A nanobody against a glyoxalase-related protein

The target is a glyoxalase-related protein domain-containing protein from Enterobacteriaceae.

Target sequence: MCNTPTPFLMARIAALSLTEHQNDILQAVDGFVVEDALNIRQLKLHARHTRNRLADAGIAVKLNHALELVSGAHGFRDWQAALAGLRERDGV

Starting nanobody, numbered sequentially along its chain: QVQLQESGGGLVQAGGSLRLSCAASGGSSRPNAMAWFRQAPGKAREFAAGINLNIGSTDYEDSVKGRFTISRDNAKNTMYLQMNSLKPEDTAVYYCAARRRVSVYGVDVESSYDYWGKGTQVTVSS

The two are predicted to dock like this:
Amino acid sequence: MCNTPTPFLMARIAALSLTEHQNDILQAVDGFVVEDALNIRQLKLHARHTRNRLADAGIAVKLNHALELVSGAHGFRDWQAALAGLRERDGV
Amino acid sequence: QVQLQESGGGLVQAGGSLRLSCAASGGSSRPNAMAWFRQAPGKAREFAAGINLNIGSTDYEDSVKGRFTISRDNAKNTMYLQMNSLKPEDTAVYYCAARRRVSVYGVDVESSYDYWGKGTQVTVSS
């Protein structure tokens, strides 16, 4: 049986030209635990964690690209959509 | 650590309706996703409906689309499954599932869920 990663994450991988690193990206993104409600700080922590895990695998990714990837994994179309959605929910 | 408790199951005639509830308690953070899975007698457990709690998007198994509606009550930390136009083939034990960890897979993937309720029986008579 073949499980397909979420469409937004896959779209971000393709848009960033990272398809050859897809499996490493999936492993690096997967499994992060949000400590409280999802917010912008937690999303940035997830991005830093993902970038560090990719670096451990020998893959250098810019922080703003890591933000795009984790935004897709959380179900947002991209980082800007995550910012808009989370700022509105936080009331700031 | 998250505790899930289902309710609302029972016996109903074909064409009838039921509303299942899943109350989540415990844990230091709320789930990223919640879903209903169902297991008919002699069959594997399968996805019925799920919700991404970060953005509110929903997904449904094809045979329940248009008949089942998943929703949540933020104030009560409770997820619901409204089941309309029930058919005998909907007879199953319905399980509530939740995950706290971010998954790279959709809400329909059973192995992505860490917390499971004990299930509630739904029986649809013809």
């Amino acid at each position: 049986m073949c499980n397909t990663p979420t469409p937004f994450l896959m779209a971000r991988i393709a848009a960033l030209s990272l398809t050859e690193h897809q499996n490493d990206i999936l492993q690096a993104v997967d499994g992060f635990v949000v400590e409280d409600a999802l917010n912008i700080r937690q999303l940035k922590l997830h991005a830093r964690h993902t970038r560090n895990r990719l670096a451990d695998a020998g893959i250098a990714v810019k922080l703003n690209h890591a933000l795009e990837l984790v935004s897709g994994a959380h179900g947002f179309r991209d980082w800007q959509a995550a910012l808009a959605g989370l700022r509105e929910r936080d009331g700031v | 650590q998250v505790q899930l408790q289902e309710s609302g199951g029972g016996l109903v005639q074909a064409g009838g309706s039921l509303r299942l509830s899943c109350a989540a308690s415990g844990g230091s953070s709320r789930p990223n996703a919640m879903a209903w899975f169902r297991q008919a007698p002699g069959k594997a457990r399968e996805f019925a409906a799920g919700i991404n709690l970060n953005i509110g998007s929903t997904d449904y198994e094809d045979s329940v689309k248009g008949r089942f509606t998943i929703s949540r009550d933020n104030a009560k930390n409770t997820m619901y499954l409204q089941m309309n136009s029930l058919k005998p083939e909907d007879t199953a034990v319905y399980y509530c599932a939740a995950r706290r960890r971010v998954s790279v897979y959709g809400v329909d993937v059973e192995s992505s869920y860490d917390y499971w309720g004990k299930g509630t029986q739904v029986t649809v008579s013809s």

All structures and binding outcomes here are computed predictions, not measurements.

The first candidate carries N54L+R101G+V109F. Binder N54 rests on target L38 and hydrogen-bonds through its backbone to target R89, while binder R101 and V109 touch target G31 and N3, respectively. This sequence is predicted to bind more loosely than the start, which remains the working design. No reliable bound structure emerges, so contacts cannot explain the loss.

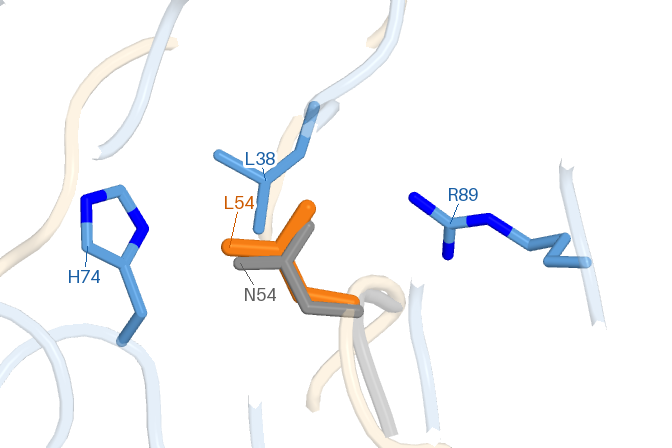
N54L, laid onto the earlier pose, with the old side chain gray, the new one orange and target L38, H74 and R89 blue. The close-ups each come from a single predicted structure, whose polar contacts are dashed; some don't hold up in repeat predictions, and the text doesn't count them.

N32F+Y105S changes an asparagine that grazes target V34 and a tyrosine lying along target N3, T4 and P5. The pair greatly weakens predicted binding and leaves the binder's placement uncertain. Serine may cover too little of the target's N-terminal segment, although N32F could also be responsible.

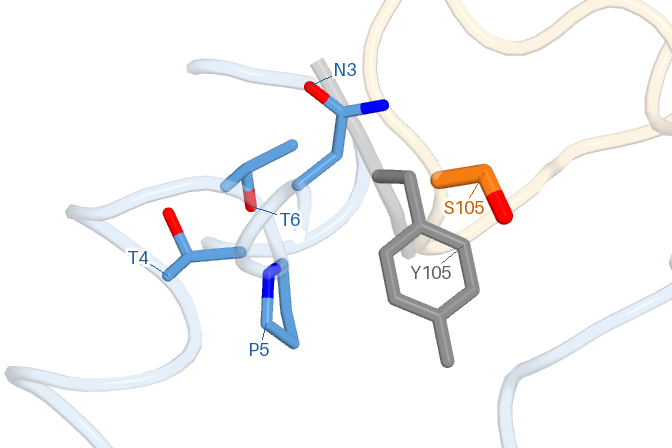
Y105S beside target N3, T4, P5 and T6.

Y105V+E110G replaces the same tyrosine and a glutamate with no lasting target contact. The variant probably binds far less strongly, according to the prediction. Its position is unresolved, but valine's short reach or glycine's flexibility might unsettle the binder's CDR3 loop.

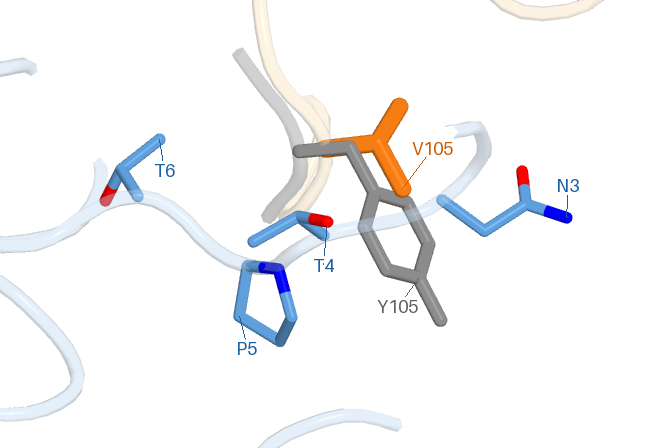
Y105V with target residues N3 through T6.

I55M+Y105K again alters the tyrosine, together with a CDR2 isoleucine that sits against target G75 and F76. Binding is expected to fall sharply relative to the working design. No dependable complex is found, and either substitution could disturb nonpolar packing.

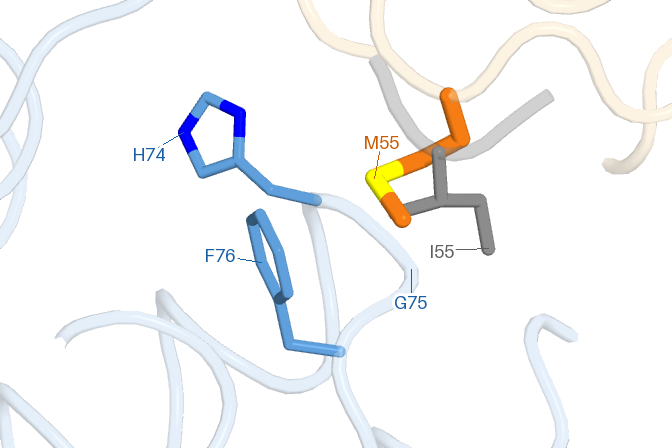
I55M near target H74, G75 and F76.

N52H+V104E+Y105H changes the tyrosine, an asparagine brushing target H74, and a valine nestled among target L9, L26, V29 and D30, whose backbone bonds to target T6 and D30. The combination weakens modelled binding severely. The binder cannot be placed with confidence, and a negative charge among nonpolar groups and beside target D30 is one plausible cause.

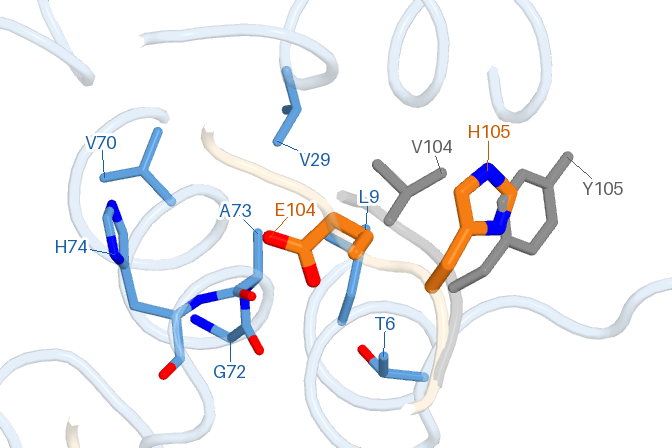
V104E+Y105H, laid onto the earlier pose, with target residues including T6, L9, V29 and H74.

N54H+Y105L+G106N replaces the asparagine on target L38, the tyrosine along target N3 to P5, and a glycine just reaching target T6. This sequence is predicted to bind more tightly and becomes the working design. Binder H54 keeps the old contacts and adds target V34, binder L105 touches only target N3, and binder N106 lies against target T4, pairing backbone to backbone. Binder R100 and R101 also gain contact with target V33, and binder V109 with target T4, while binder V102 leaves target H46. The tyrosine is evidently replaceable in this setting, perhaps because the new contacts compensate, but no substitution can be credited alone.

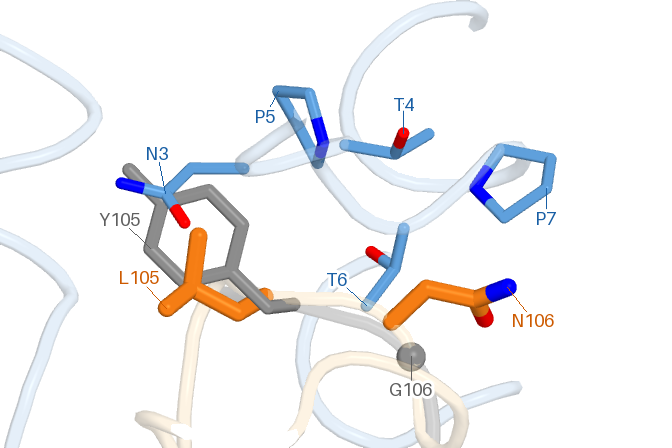
Y105L+G106N along target residues N3 through P7.

I55N puts an amide in place of the isoleucine against target G75 and F76. It greatly weakens predicted binding, and no convincing bound arrangement remains. Since the two side chains are broadly similar in size, the likely loss is hydrophobic contact with this target loop.

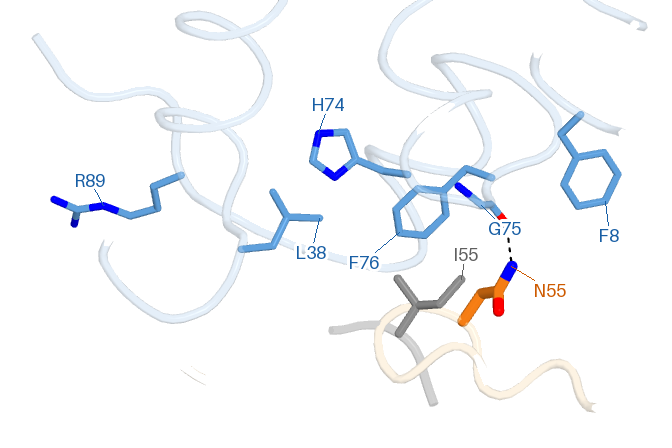
I55N among target residues including L38, G75 and F76.

S28T+R100K alters a serine at the fringe of target E35 and an arginine resting on target V33. The variant is predicted to bind about as strongly and is not carried forward. Neither new residue holds a steady target contact, which suggests that the old contacts contribute little.

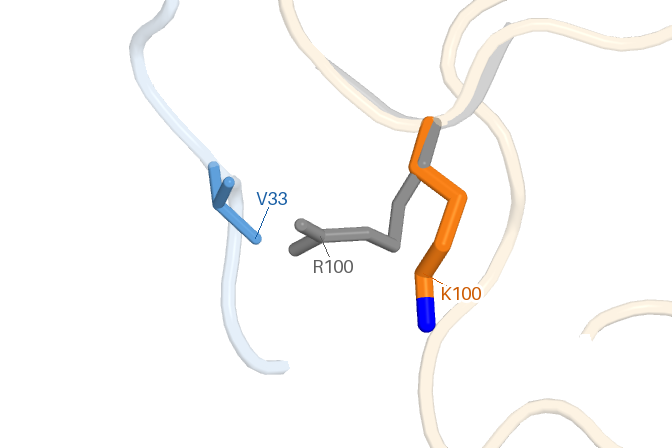
R100K beside target V33.

S29E+I55N+V104I changes a serine against target E35, the isoleucine on target G75 and F76, and the valine beside target L9 and L26. Binding is expected to drop far below that of the working design, with no trustworthy structure to inspect. I55N is damaging enough alone to account for this, so little is learned about its companions.

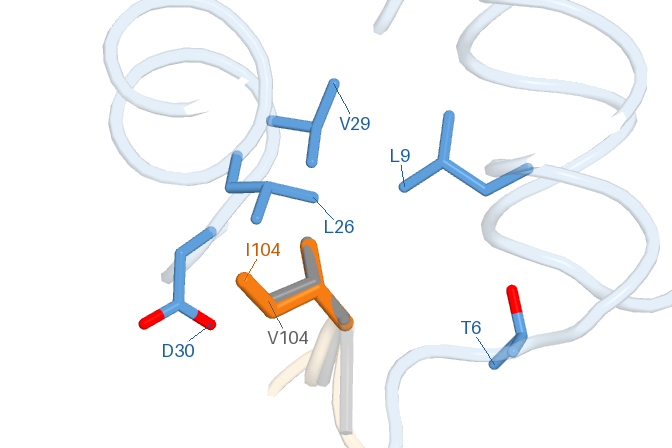
V104I with target T6, L9, L26, V29 and D30.

N52R+R101Y+V102F replaces the asparagine near target H74, an arginine on target G31 and V33, and a valine that touches target F32 and A73 while pairing with the backbone of target G31 and F32. Together they weaken computed binding greatly. The geometry is uncertain, though bulkier groups at binder positions 52 and 102 may crowd the interface.

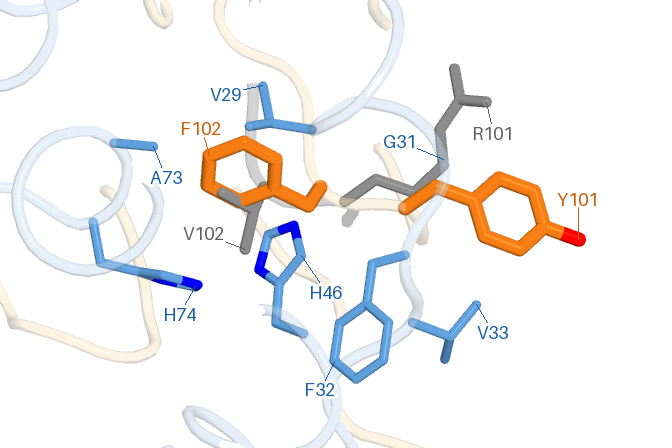
R101Y+V102F near target residues including G31, F32, V33 and A73.

V104W enlarges the valine lying among target L9, L26, V29 and D30. The sequence containing it is predicted to bind more tightly and becomes the working design. Tryptophan gives up target L9 and V29, keeps L26 and D30, and reaches N3 and P5, while its backbone bonds to target T6 and D30. Binder S103 gains a hydrogen bond to target D30, binder V102 regains target H46, and binder R100 loses target V33. The broad ring may help by spanning the gap between the target's N-terminal segment and its L26 helix.

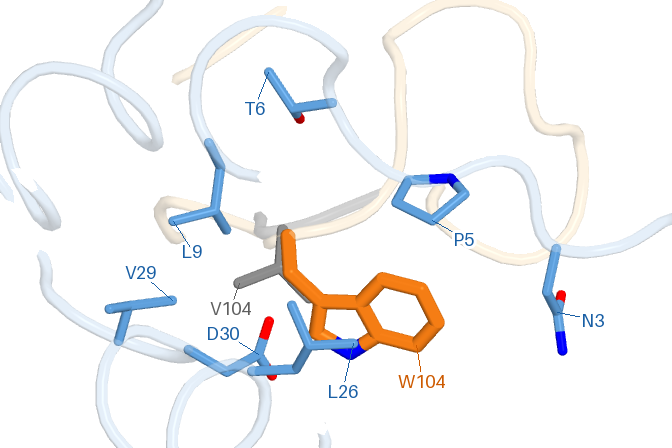
V104W among target residues including N3, P5, L26 and D30.

S103N changes the serine now bonded to target D30. It sharply weakens predicted binding, leaving no well-defined complex. A larger amide may be unable to fit where the small hydroxyl meets the aspartate.

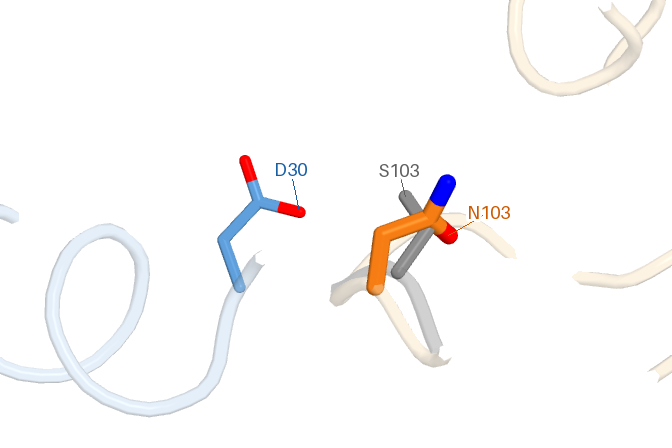
S103N beside target D30.

W104P+V109S replaces the tryptophan on target N3, P5, L26 and D30 and a valine on target N3 and T4. In the prediction, this variant probably binds more strongly, and it becomes the working design. Proline touches target L26, V29 and D30 and preserves backbone bonding to target T6. Binder S109 stays against target N3 and hydrogen-bonds to the backbone of target C2 and T4. Binder V102 gains target H74, while binder S103 loses its bond to target D30. Proline may stiffen the loop, and serine may suit the exposed target backbone, but their contributions are not separated.

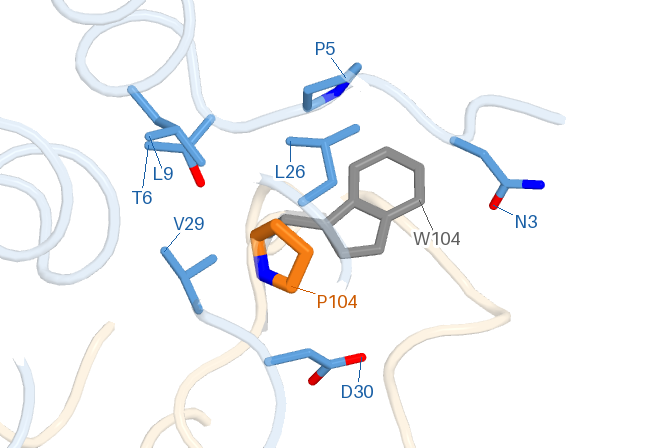
W104P with target residues including T6, L26, V29 and D30.

R101K exchanges an arginine that, in this working design, touches target G31 and forms a salt bridge with target D30. Binding is expected to decrease. Lysine lies against target G31 and V33 without forming the bridge, suggesting that arginine's reach and forked tip matter beyond its charge.

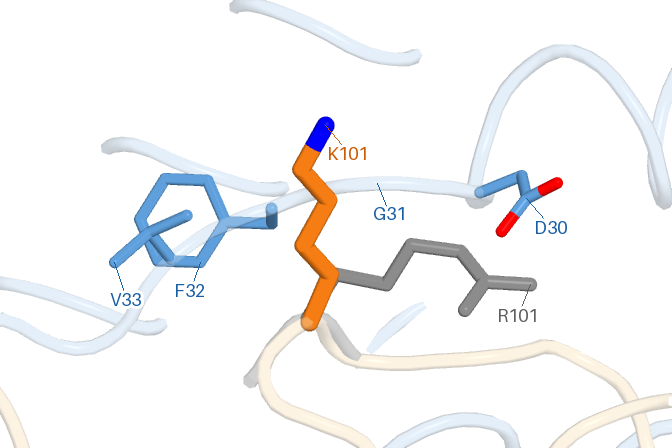
R101K alongside target residues D30 through V33.

V102F enlarges the valine enclosed by target F32, H46, A73 and H74. It weakens modelled binding greatly. Phenylalanine retains those neighbors and the backbone pairing, and even adds target V29, but binder R101 loses its salt bridge and binder P104 loses part of its bonding to target T6. The ring seems to fit only at the expense of the surrounding loop.

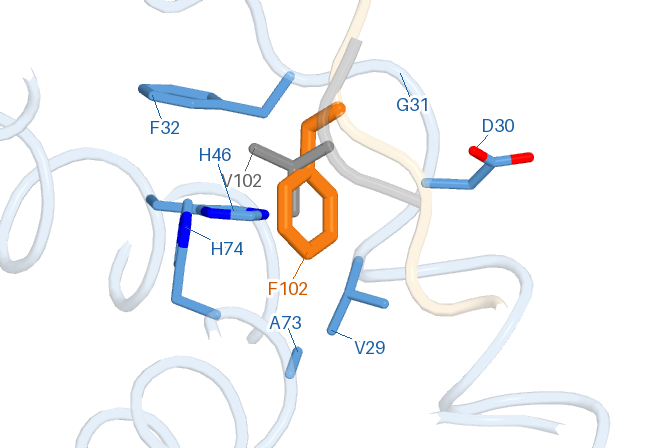
V102F among target residues including V29, F32, H46 and H74.

H54N+S111E reverts the histidine on target V34 and L38 and replaces a serine hydrogen-bonded to target N3. This sequence is predicted to bind much more loosely. Binder N54 keeps target L38 and R89 but loses V34, and binder E111 merely skims target M1. Either lost contact could contribute.

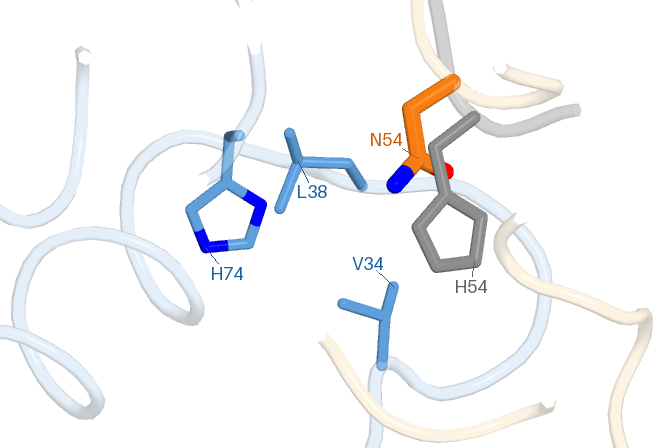
H54N near target V34, L38 and H74.

V102L adds a single carbon to the valine between target F32, H46, A73 and H74. It greatly weakens predicted binding, and the binder has no reliable placement. Taken with the phenylalanine result, this points to a snug site suited to valine's compact, branched shape.

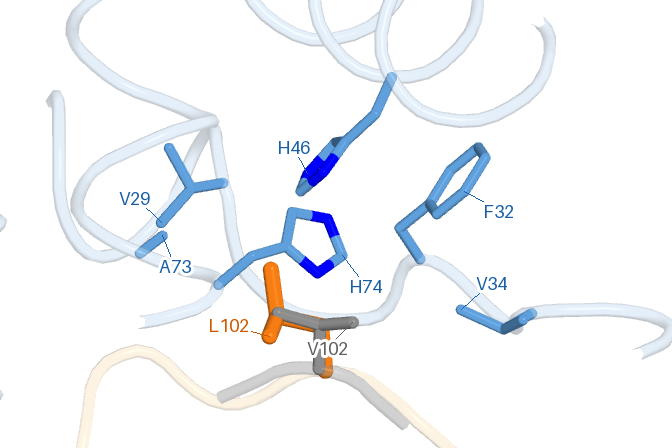
V102L with target residues including F32, H46, A73 and H74.

P104N replaces the proline against target L26, V29 and D30. The variant is predicted to bind less strongly. Asparagine keeps the backbone bonding to target T6 and adds hydrogen bonds to target L26 and D30, but loses target V29. Binder R101 meanwhile trades its salt bridge for contact with target V33. The added bonds apparently do not repay the lost packing, rigidity or charge pairing.

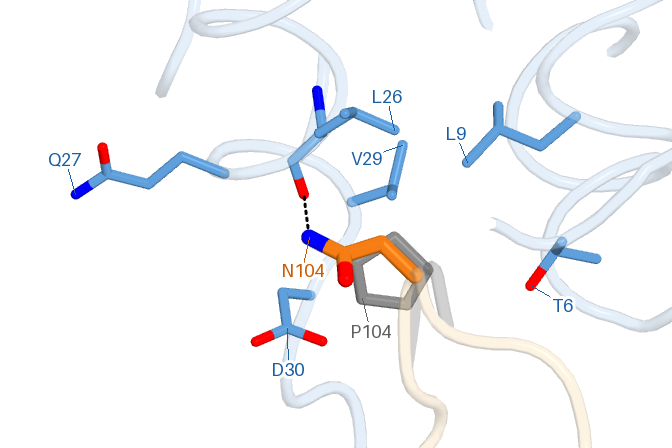
P104N near target residues including T6, L26, V29 and D30.

N52S+E110V+S111G changes an asparagine now bonded to the backbone of target H74, a glutamate grazing target C2, and the serine bonded to target N3. The set weakens computed binding and is not kept. Binder S52 has no stable contact, V110 only brushes target C2 and N3, and binder G111 bonds to target N3 through its backbone. The missing bond to target H74 or a looser loop may be responsible.

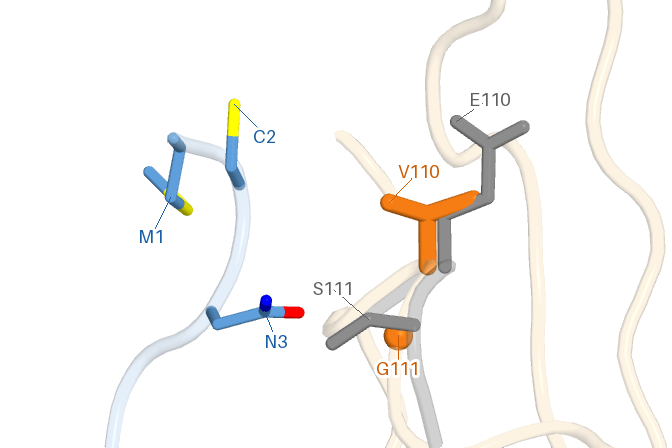
E110V+S111G beside target M1, C2 and N3.

The best design overall carries N54H+V104P+Y105L+G106N+V109S. Its complex is modelled with confidence, and it is predicted to bind far more strongly than the start.

Final sequence: QVQLQESGGGLVQAGGSLRLSCAASGGSSRPNAMAWFRQAPGKAREFAAGINLHIGSTDYEDSVKGRFTISRDNAKNTMYLQMNSLKPEDTAVYYCAARRRVSPLNVDSESSYDYWGKGTQVTVSS

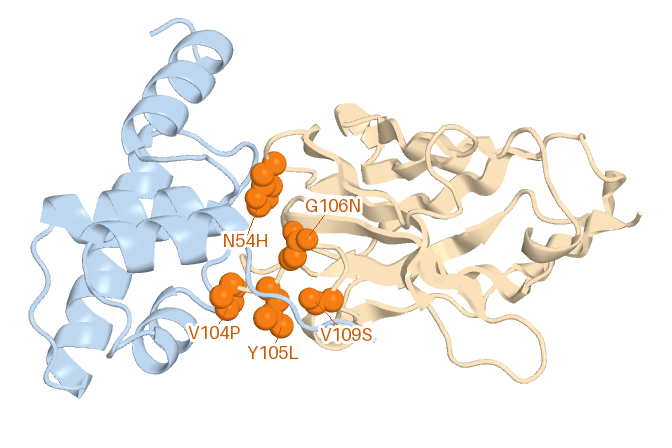
The final complex, with the target pale blue, the binder pale orange and side chains that differ from the start as orange spheres.

The predictions favor a binder whose CDR3 pairs with the target's backbone: binder V102 with target G31 and F32, binder P104 with target T6, and binder N106 with target T4. Along that loop, they prefer arginine at 101 to reach target D30, compact valine at 102 and small serine at 103. Position 104 accepts nonpolar shapes as different as tryptophan and proline against target L26. The target's N-terminal segment is met by binder L105 and the small hydrogen-bonding side chains of S109 and S111, although these were varied only in combinations. In CDR2, the predictions favor hydrophobic I55 against target G75 and F76 and, less certainly, binder H54 against target V34 and L38 and binder N52 beside target H74.

They argue against lysine at binder position 101, larger side chains at 102, and asparagine at 55, 103 or 104. An added contact is not expected to help when it costs the neighboring residues their salt bridge or backbone bonds.